A nanobody against the growth inhibitor PemK

The starting design is a 118-residue nanobody that lays its CDR3 loop along an arginine-rich face of the target, PemK, while CDR1 and CDR2 cover a neighbouring, more hydrophobic patch. All structures and outcomes here come from computation, not from measurement.

Target sequence: MRGDIHRLRAPQGARGHEQSGARFAVILQSDQLMLSTLLVAPTSRSAQPQSFRPTISIGGESTQVLVEQTTAIAPERLGILVGHVSRDELDCIDDALRLALELD

Starting nanobody sequence: QVQLVESGGGLVQAGGSLRLSCAASRSLSGNVLMGWYRQAPGKQRELVADIFSFDLTDYADSVKGRFTIARDNAKNTAYLQMNSLKPEDTAVYYCNADLIGDDDGELWGQGTQVTVSS

Numbering runs sequentially along each chain, not by an antibody scheme. The nanobody's acidic side chains pair with the target's Arg7, Arg9, Arg23 and Arg45, and its nonpolar ones meet Phe24, Ile58, Ile80 and Val82. Every substitution is made in the nanobody, starting from the best design so far, called the parent.

The first trial combines I100V and D103E in CDR3. Ile100 rests against the target's Phe24, Ile58 and Val82, while Asp103 hydrogen-bonds to Arg23 and the Ser44–Ser46 stretch. Predicted affinity is essentially unchanged, and the parent stays. Val100 no longer reaches Val82, and Glu103 keeps only the bonds to Arg23 and Ser44. The contacts do not explain why these losses cost so little.

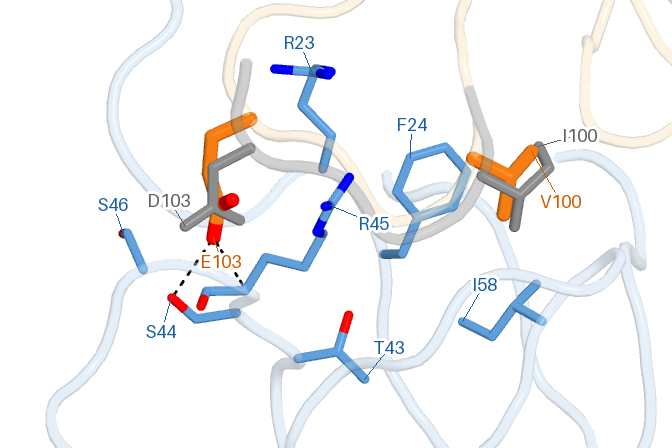
D103E and I100V near target Arg23, Phe24, Ser44 and Ile58, with old side chains gray, new ones orange and target residues blue. Each close-up shows one of several predicted models, with close polar atoms joined by dashes; some don't hold up in repeat predictions, and the text doesn't count them.

Trial 2 makes L33Q and D98Y. Leu33 in CDR1 lies against the target's Arg7 and Ile80, and Asp98 in CDR3 forms salt bridges with Arg7 and Arg23 beside Phe24. The modelled interface deteriorates sharply, so both are discarded. The binder cannot be placed reliably. A polar group beside Ile80 or a bulky ring among the arginines could be responsible.

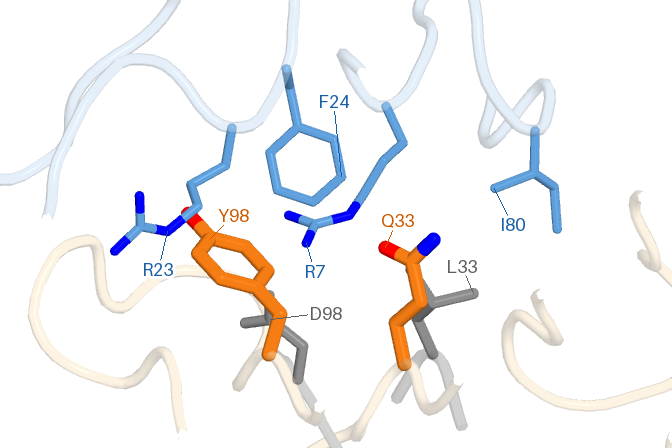
D98Y and L33Q with target Arg7, Arg23, Phe24 and Ile80.

Trial 3 is D58N alone. Asp58 in CDR2 forms a salt bridge with the target's Arg9 and leans on Ile80. Predicted affinity decreases greatly, and the parent is kept. No dependable binding mode emerges. Asparagine is nearly the same shape as aspartate but neutral, which suggests that the charge facing Arg9 matters.

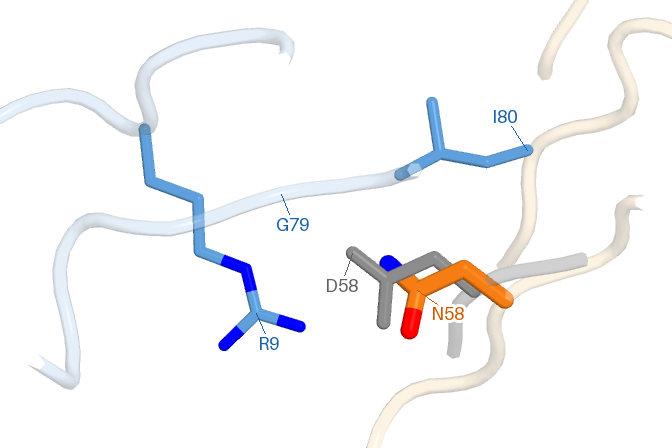
D58N with target Arg9, Gly79 and Ile80.

Trial 4 pairs D58V with D103S, replacing the partner of the target's Arg9 and the aspartate that bonds to Ser44–Ser46. The pair is computed to be unfavorable and is dropped. The pose is again uncertain. Valine cannot form a salt bridge and serine has less reach than aspartate, so either may contribute.

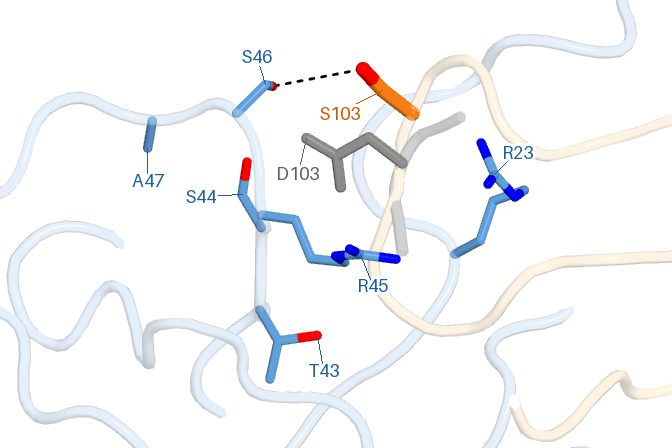
D103S with target Arg23, Ser44, Arg45 and Ser46.

Trial 5 introduces Y59F and D98E. Tyr59 in CDR2 has no consistent contact with the target, whereas Asp98 bridges to Arg7 and Arg23. The modelled interface is about as good as before, and the parent remains. Phe59 also makes no steady contact. Glu98 holds Arg7 and Phe24 but lets go of Arg23, and the binder's Asp102 and Asp103 lose backbone bonds to that arginine. The salt bridge from position 98 to Arg23 thus appears dispensable.

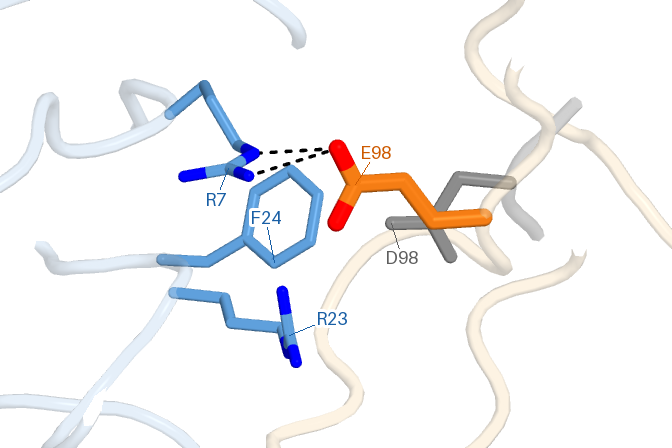
D98E with target Arg7, Arg23 and Phe24.

Trial 6 makes N31Y and D50Y. Asn31 in CDR1 hydrogen-bonds to the backbone of the target's Gly59, and Asp50 in CDR2 touches Ile80. Predicted affinity decreases steeply, and neither is retained. The complex has no trustworthy arrangement, perhaps because one or both rings crowd places that held compact side chains.

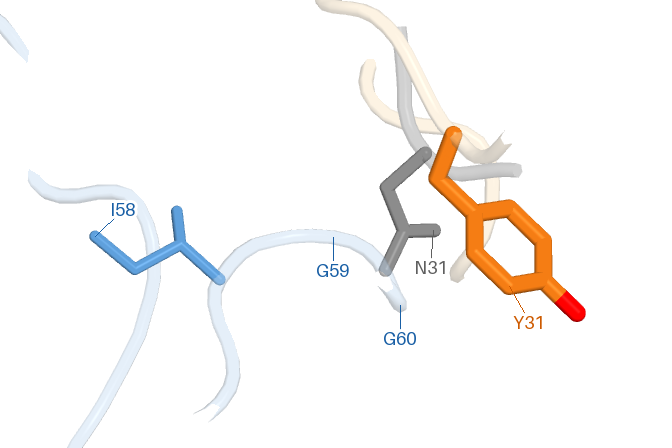
N31Y with target Ile58, Gly59 and Gly60.

Trial 7 is G101A. Gly101 in CDR3 only grazes the target's Phe24, Arg45 and Thr63. The modelled interface improves, and this design becomes the parent. Ala101 now contacts the target's Glu61, although the binder's Asn31 loses its bond to Gly59. The methyl group probably fills a small gap, and it may also stiffen the loop, since alanine allows fewer backbone conformations than glycine.

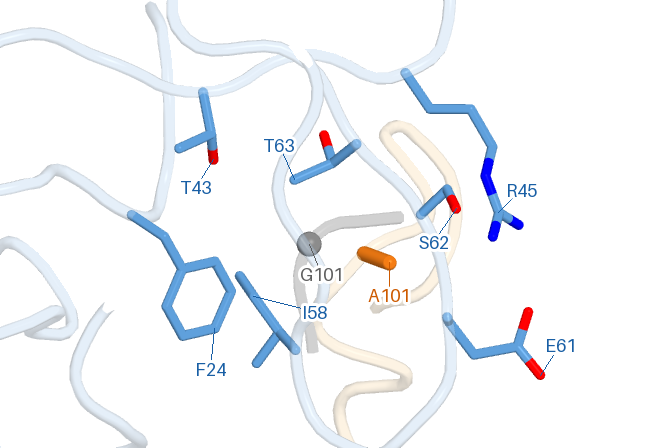
G101A with target Phe24, Arg45, Glu61 and Thr63.

Trial 8 combines L33I and D58S. In this parent, Leu33 touches the target's Arg7, Phe24 and Ile80, and Asp58 still pairs with Arg9. Predicted affinity decreases, so the parent stands. Ile33 keeps the leucine's partners and adds Val82, but Ser58 hardly reaches Arg9 or Ile80. CDR3 also shifts, gaining some contacts and losing others. The missing salt bridge to Arg9 is the likeliest cause, in line with D58N.

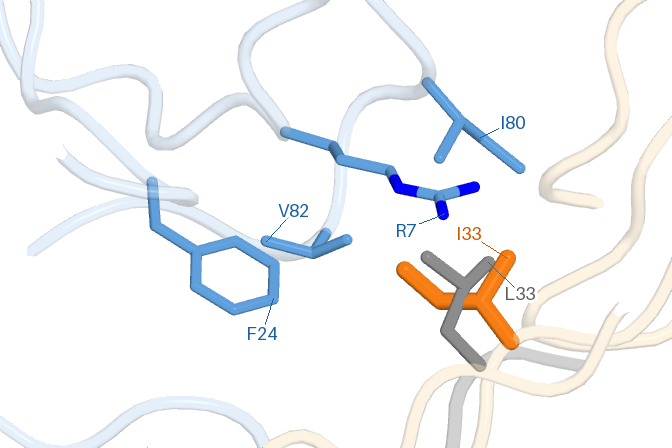
L33I with target Arg7, Phe24, Ile80 and Val82.

Trial 9 makes D98L and I100V. Asp98 pairs with the target's Arg7 and Arg23 next to Phe24, and Ile100 contacts Phe24, Ile58 and Val82. The combination is computed to be favorable and is adopted as the parent. Leu98 nestles against both arginines and Phe24, while Val100 trades Val82 for Glu61. Elsewhere, the binder's Asn31 bonds to Gly59 and Glu61 and its Phe52 reaches Ile58, though salt bridges from Asp50 and Asp102 disappear. An arginine has a hydrocarbon stem as well as a charged tip, so leucine may suit this spot without the cost of stripping water from a carboxylate. Neither substitution is tested alone, so the credit belongs to the pair.

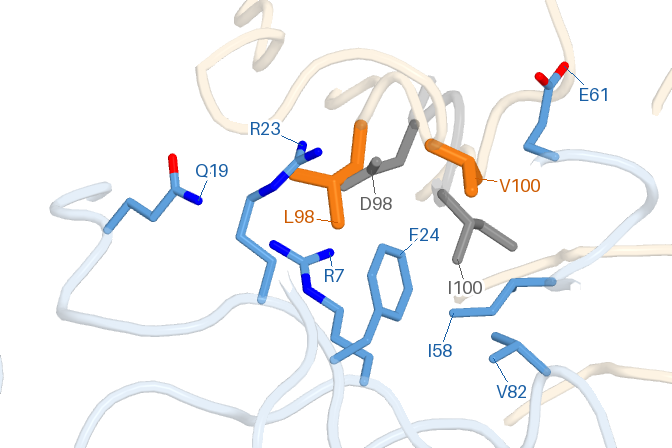
I100V and D98L with target Arg7, Arg23, Phe24, Ile58 and Glu61.

Trial 10 tries L98I with D103E. Leu98 touches the target's Arg7, Arg23 and Phe24, and Asp103 bonds to Arg23 and Ser44–Ser46. The modelled interface deteriorates, and both are set aside. Ile98 misses Phe24, Glu103 loses its bonds to Ser46, and backbone bonds from the binder's Asn31 and Leu99 vanish. Since D103E was tolerated in the first trial, suspicion leans toward isoleucine's different branching, though the parent has changed since then.

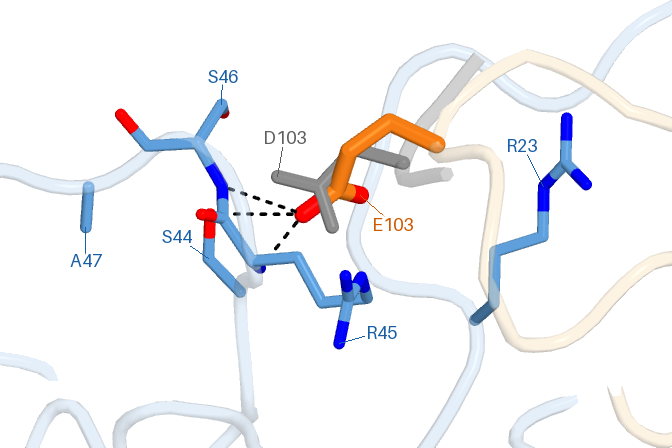
D103E with target Arg23, Ser44, Arg45 and Ser46.

Trial 11 is E106H. Glu106 in CDR3 forms a salt bridge with the target's Arg7. This substitution is computed to be strongly unfavorable and is not kept. The binder no longer settles into a reliable position. Histidine offers no negative charge, which Arg7 may particularly need now that position 98 is nonpolar.

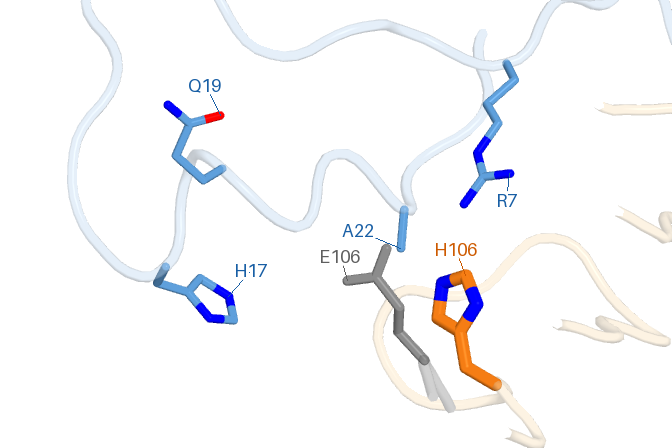
E106H with target Arg7, His17, Gln19 and Ala22.

Trial 12 is A101F. Ala101 touches the target's Glu61 and makes a backbone hydrogen bond with Arg45. Predicted affinity decreases markedly, leaving the parent in place. Phe101 contacts Arg45, Ile58, Glu61 and Thr63, but the backbone bond is gone, and the binder's Asn31, Phe52 and Val100 lose contacts with Glu61, Gly59 and Ile58, respectively. The ring seems too large, gaining its contacts by displacing its neighbours.

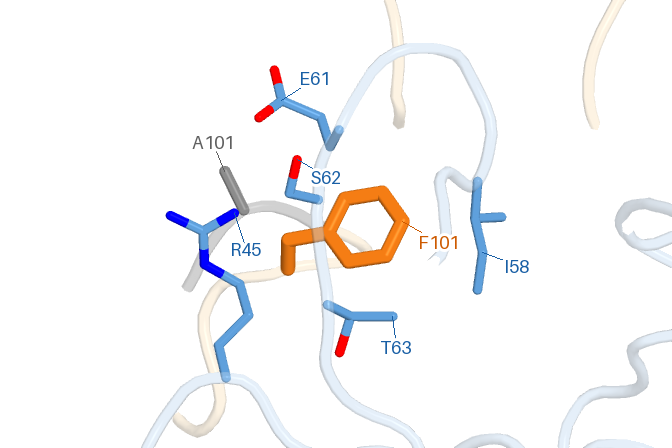
A101F with target Arg45, Ile58, Glu61 and Thr63.

Trial 13 combines V32T and L56I. Val32 in CDR1 has no lasting target contact, while Leu56 in CDR2 lies against the target's Leu81 and Val82. The modelled interface deteriorates severely, and the pair is rejected. Thr32 still has no steady partner, Ile56 touches Ile80 instead, and the binder's Phe52 loses Ile58 and Gly59. Altered branching may unseat CDR2, although threonine could also disturb CDR1 from within.

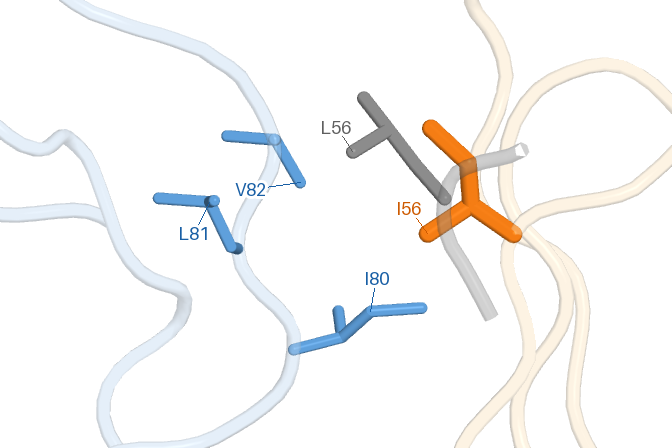
L56I with target Ile80, Leu81 and Val82.

Trial 14 makes N31Q and A101D. Asn31 hydrogen-bonds to the target's Gly59 and Glu61, and Ala101 sits between Arg45 and Glu61. Predicted affinity holds about level, so the parent continues. Gln31 keeps the Glu61 bond and merely touches Gly59. Asp101 preserves the backbone bond to Arg45 and rests against that residue, but brings a negative charge close to Glu61. Attraction and repulsion may roughly cancel.

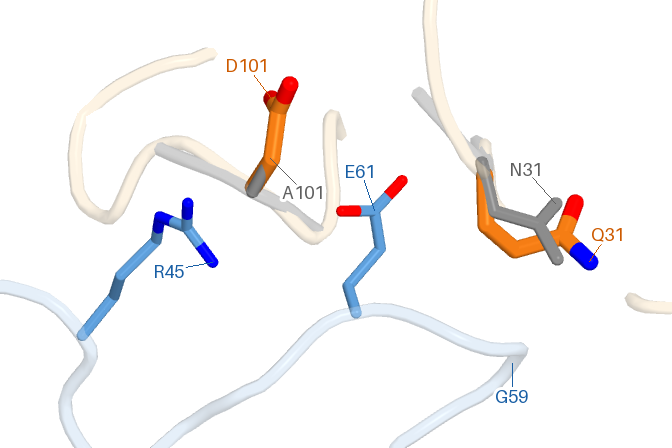
A101D and N31Q with target Arg45, Gly59 and Glu61.

Trial 15 pairs L33Y with D102P. Leu33 contacts the target's Arg7 and Ile80, and Asp102 in CDR3 bonds through its backbone to Arg23. Together they are computed to be highly unfavorable, and neither goes forward. No credible pose is found. Tyrosine may be too bulky, or proline, which is rigid and lacks a backbone NH, may distort the loop.

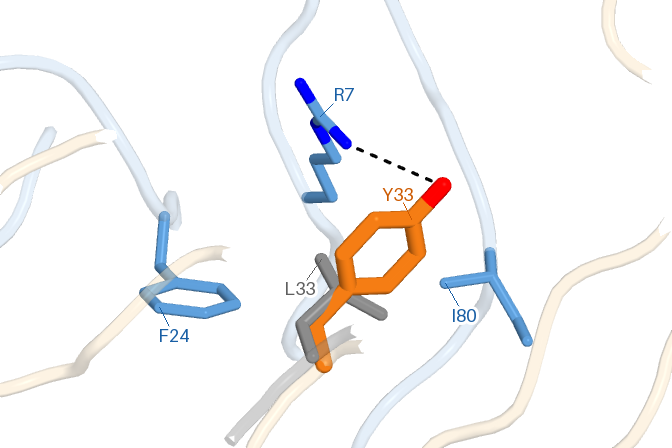
L33Y with target Arg7, Phe24 and Ile80.

Trial 16 is D102Y, again replacing the residue whose backbone bonds to the target's Arg23. Predicted affinity decreases, and the parent is retained. Tyr102 only brushes Arg23 and Arg45, and both it and the binder's Gly105 lose backbone bonds to Arg23. A small acidic residue probably holds this loop in place between the arginines better than a ring does.

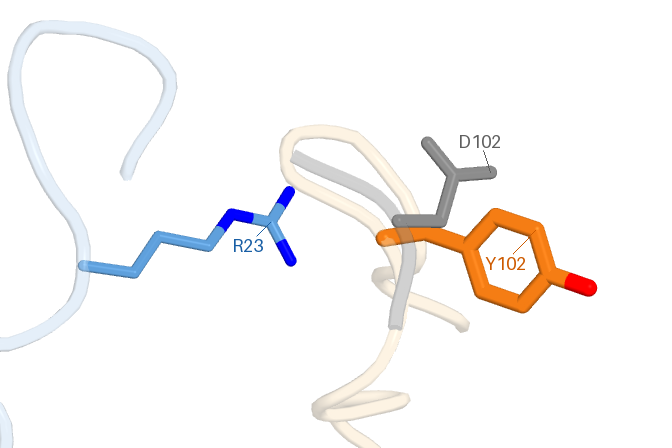
D102Y with target Arg23.

The best design overall comes from trial 9 and carries D98L, I100V and G101A. It is predicted to bind far better than the starting design, although confidence in its modelled interface is only moderate.

Final nanobody sequence: QVQLVESGGGLVQAGGSLRLSCAASRSLSGNVLMGWYRQAPGKQRELVADIFSFDLTDYADSVKGRFTIARDNAKNTAYLQMNSLKPEDTAVYYCNALLVADDDGELWGQGTQVTVSS

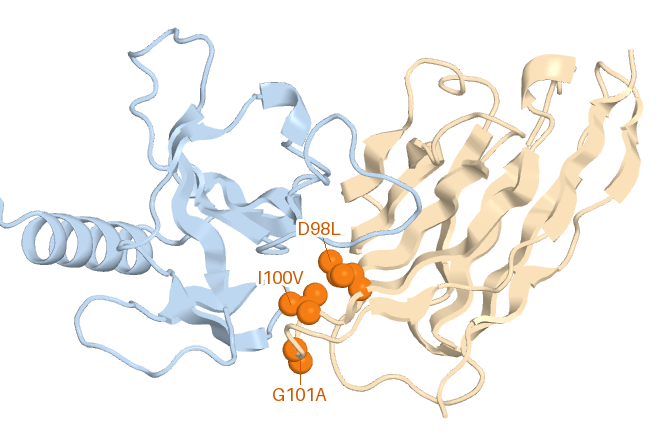
The whole final complex, with the target pale blue, the binder pale orange and the side chains that differ from the start as orange spheres.

Against PemK, the predictions favor acidic side chains at binder positions 58 and 106, facing the target's Arg9 and Arg7. They favor leucine at 98 together with valine at 100, covering the target's Phe24, Ile58 and the flanks of Arg7 and Arg23. Position 101 does best with a small side chain such as alanine. The best model also keeps Asp102 and Asp103 in a loop that hydrogen-bonds to Arg23 and Ser44–Ser46, and keeps Leu33, Phe52 and Leu56 on the hydrophobic patch around Ile80 and Val82.

The predictions argue against neutralizing position 58 or 106 and against aromatic rings at 101 or 102. With less certainty, because those substitutions came in pairs, they also discourage rings at 31, 33, 50 and 98, proline at 102, and isoleucine in place of leucine at 56 or 98.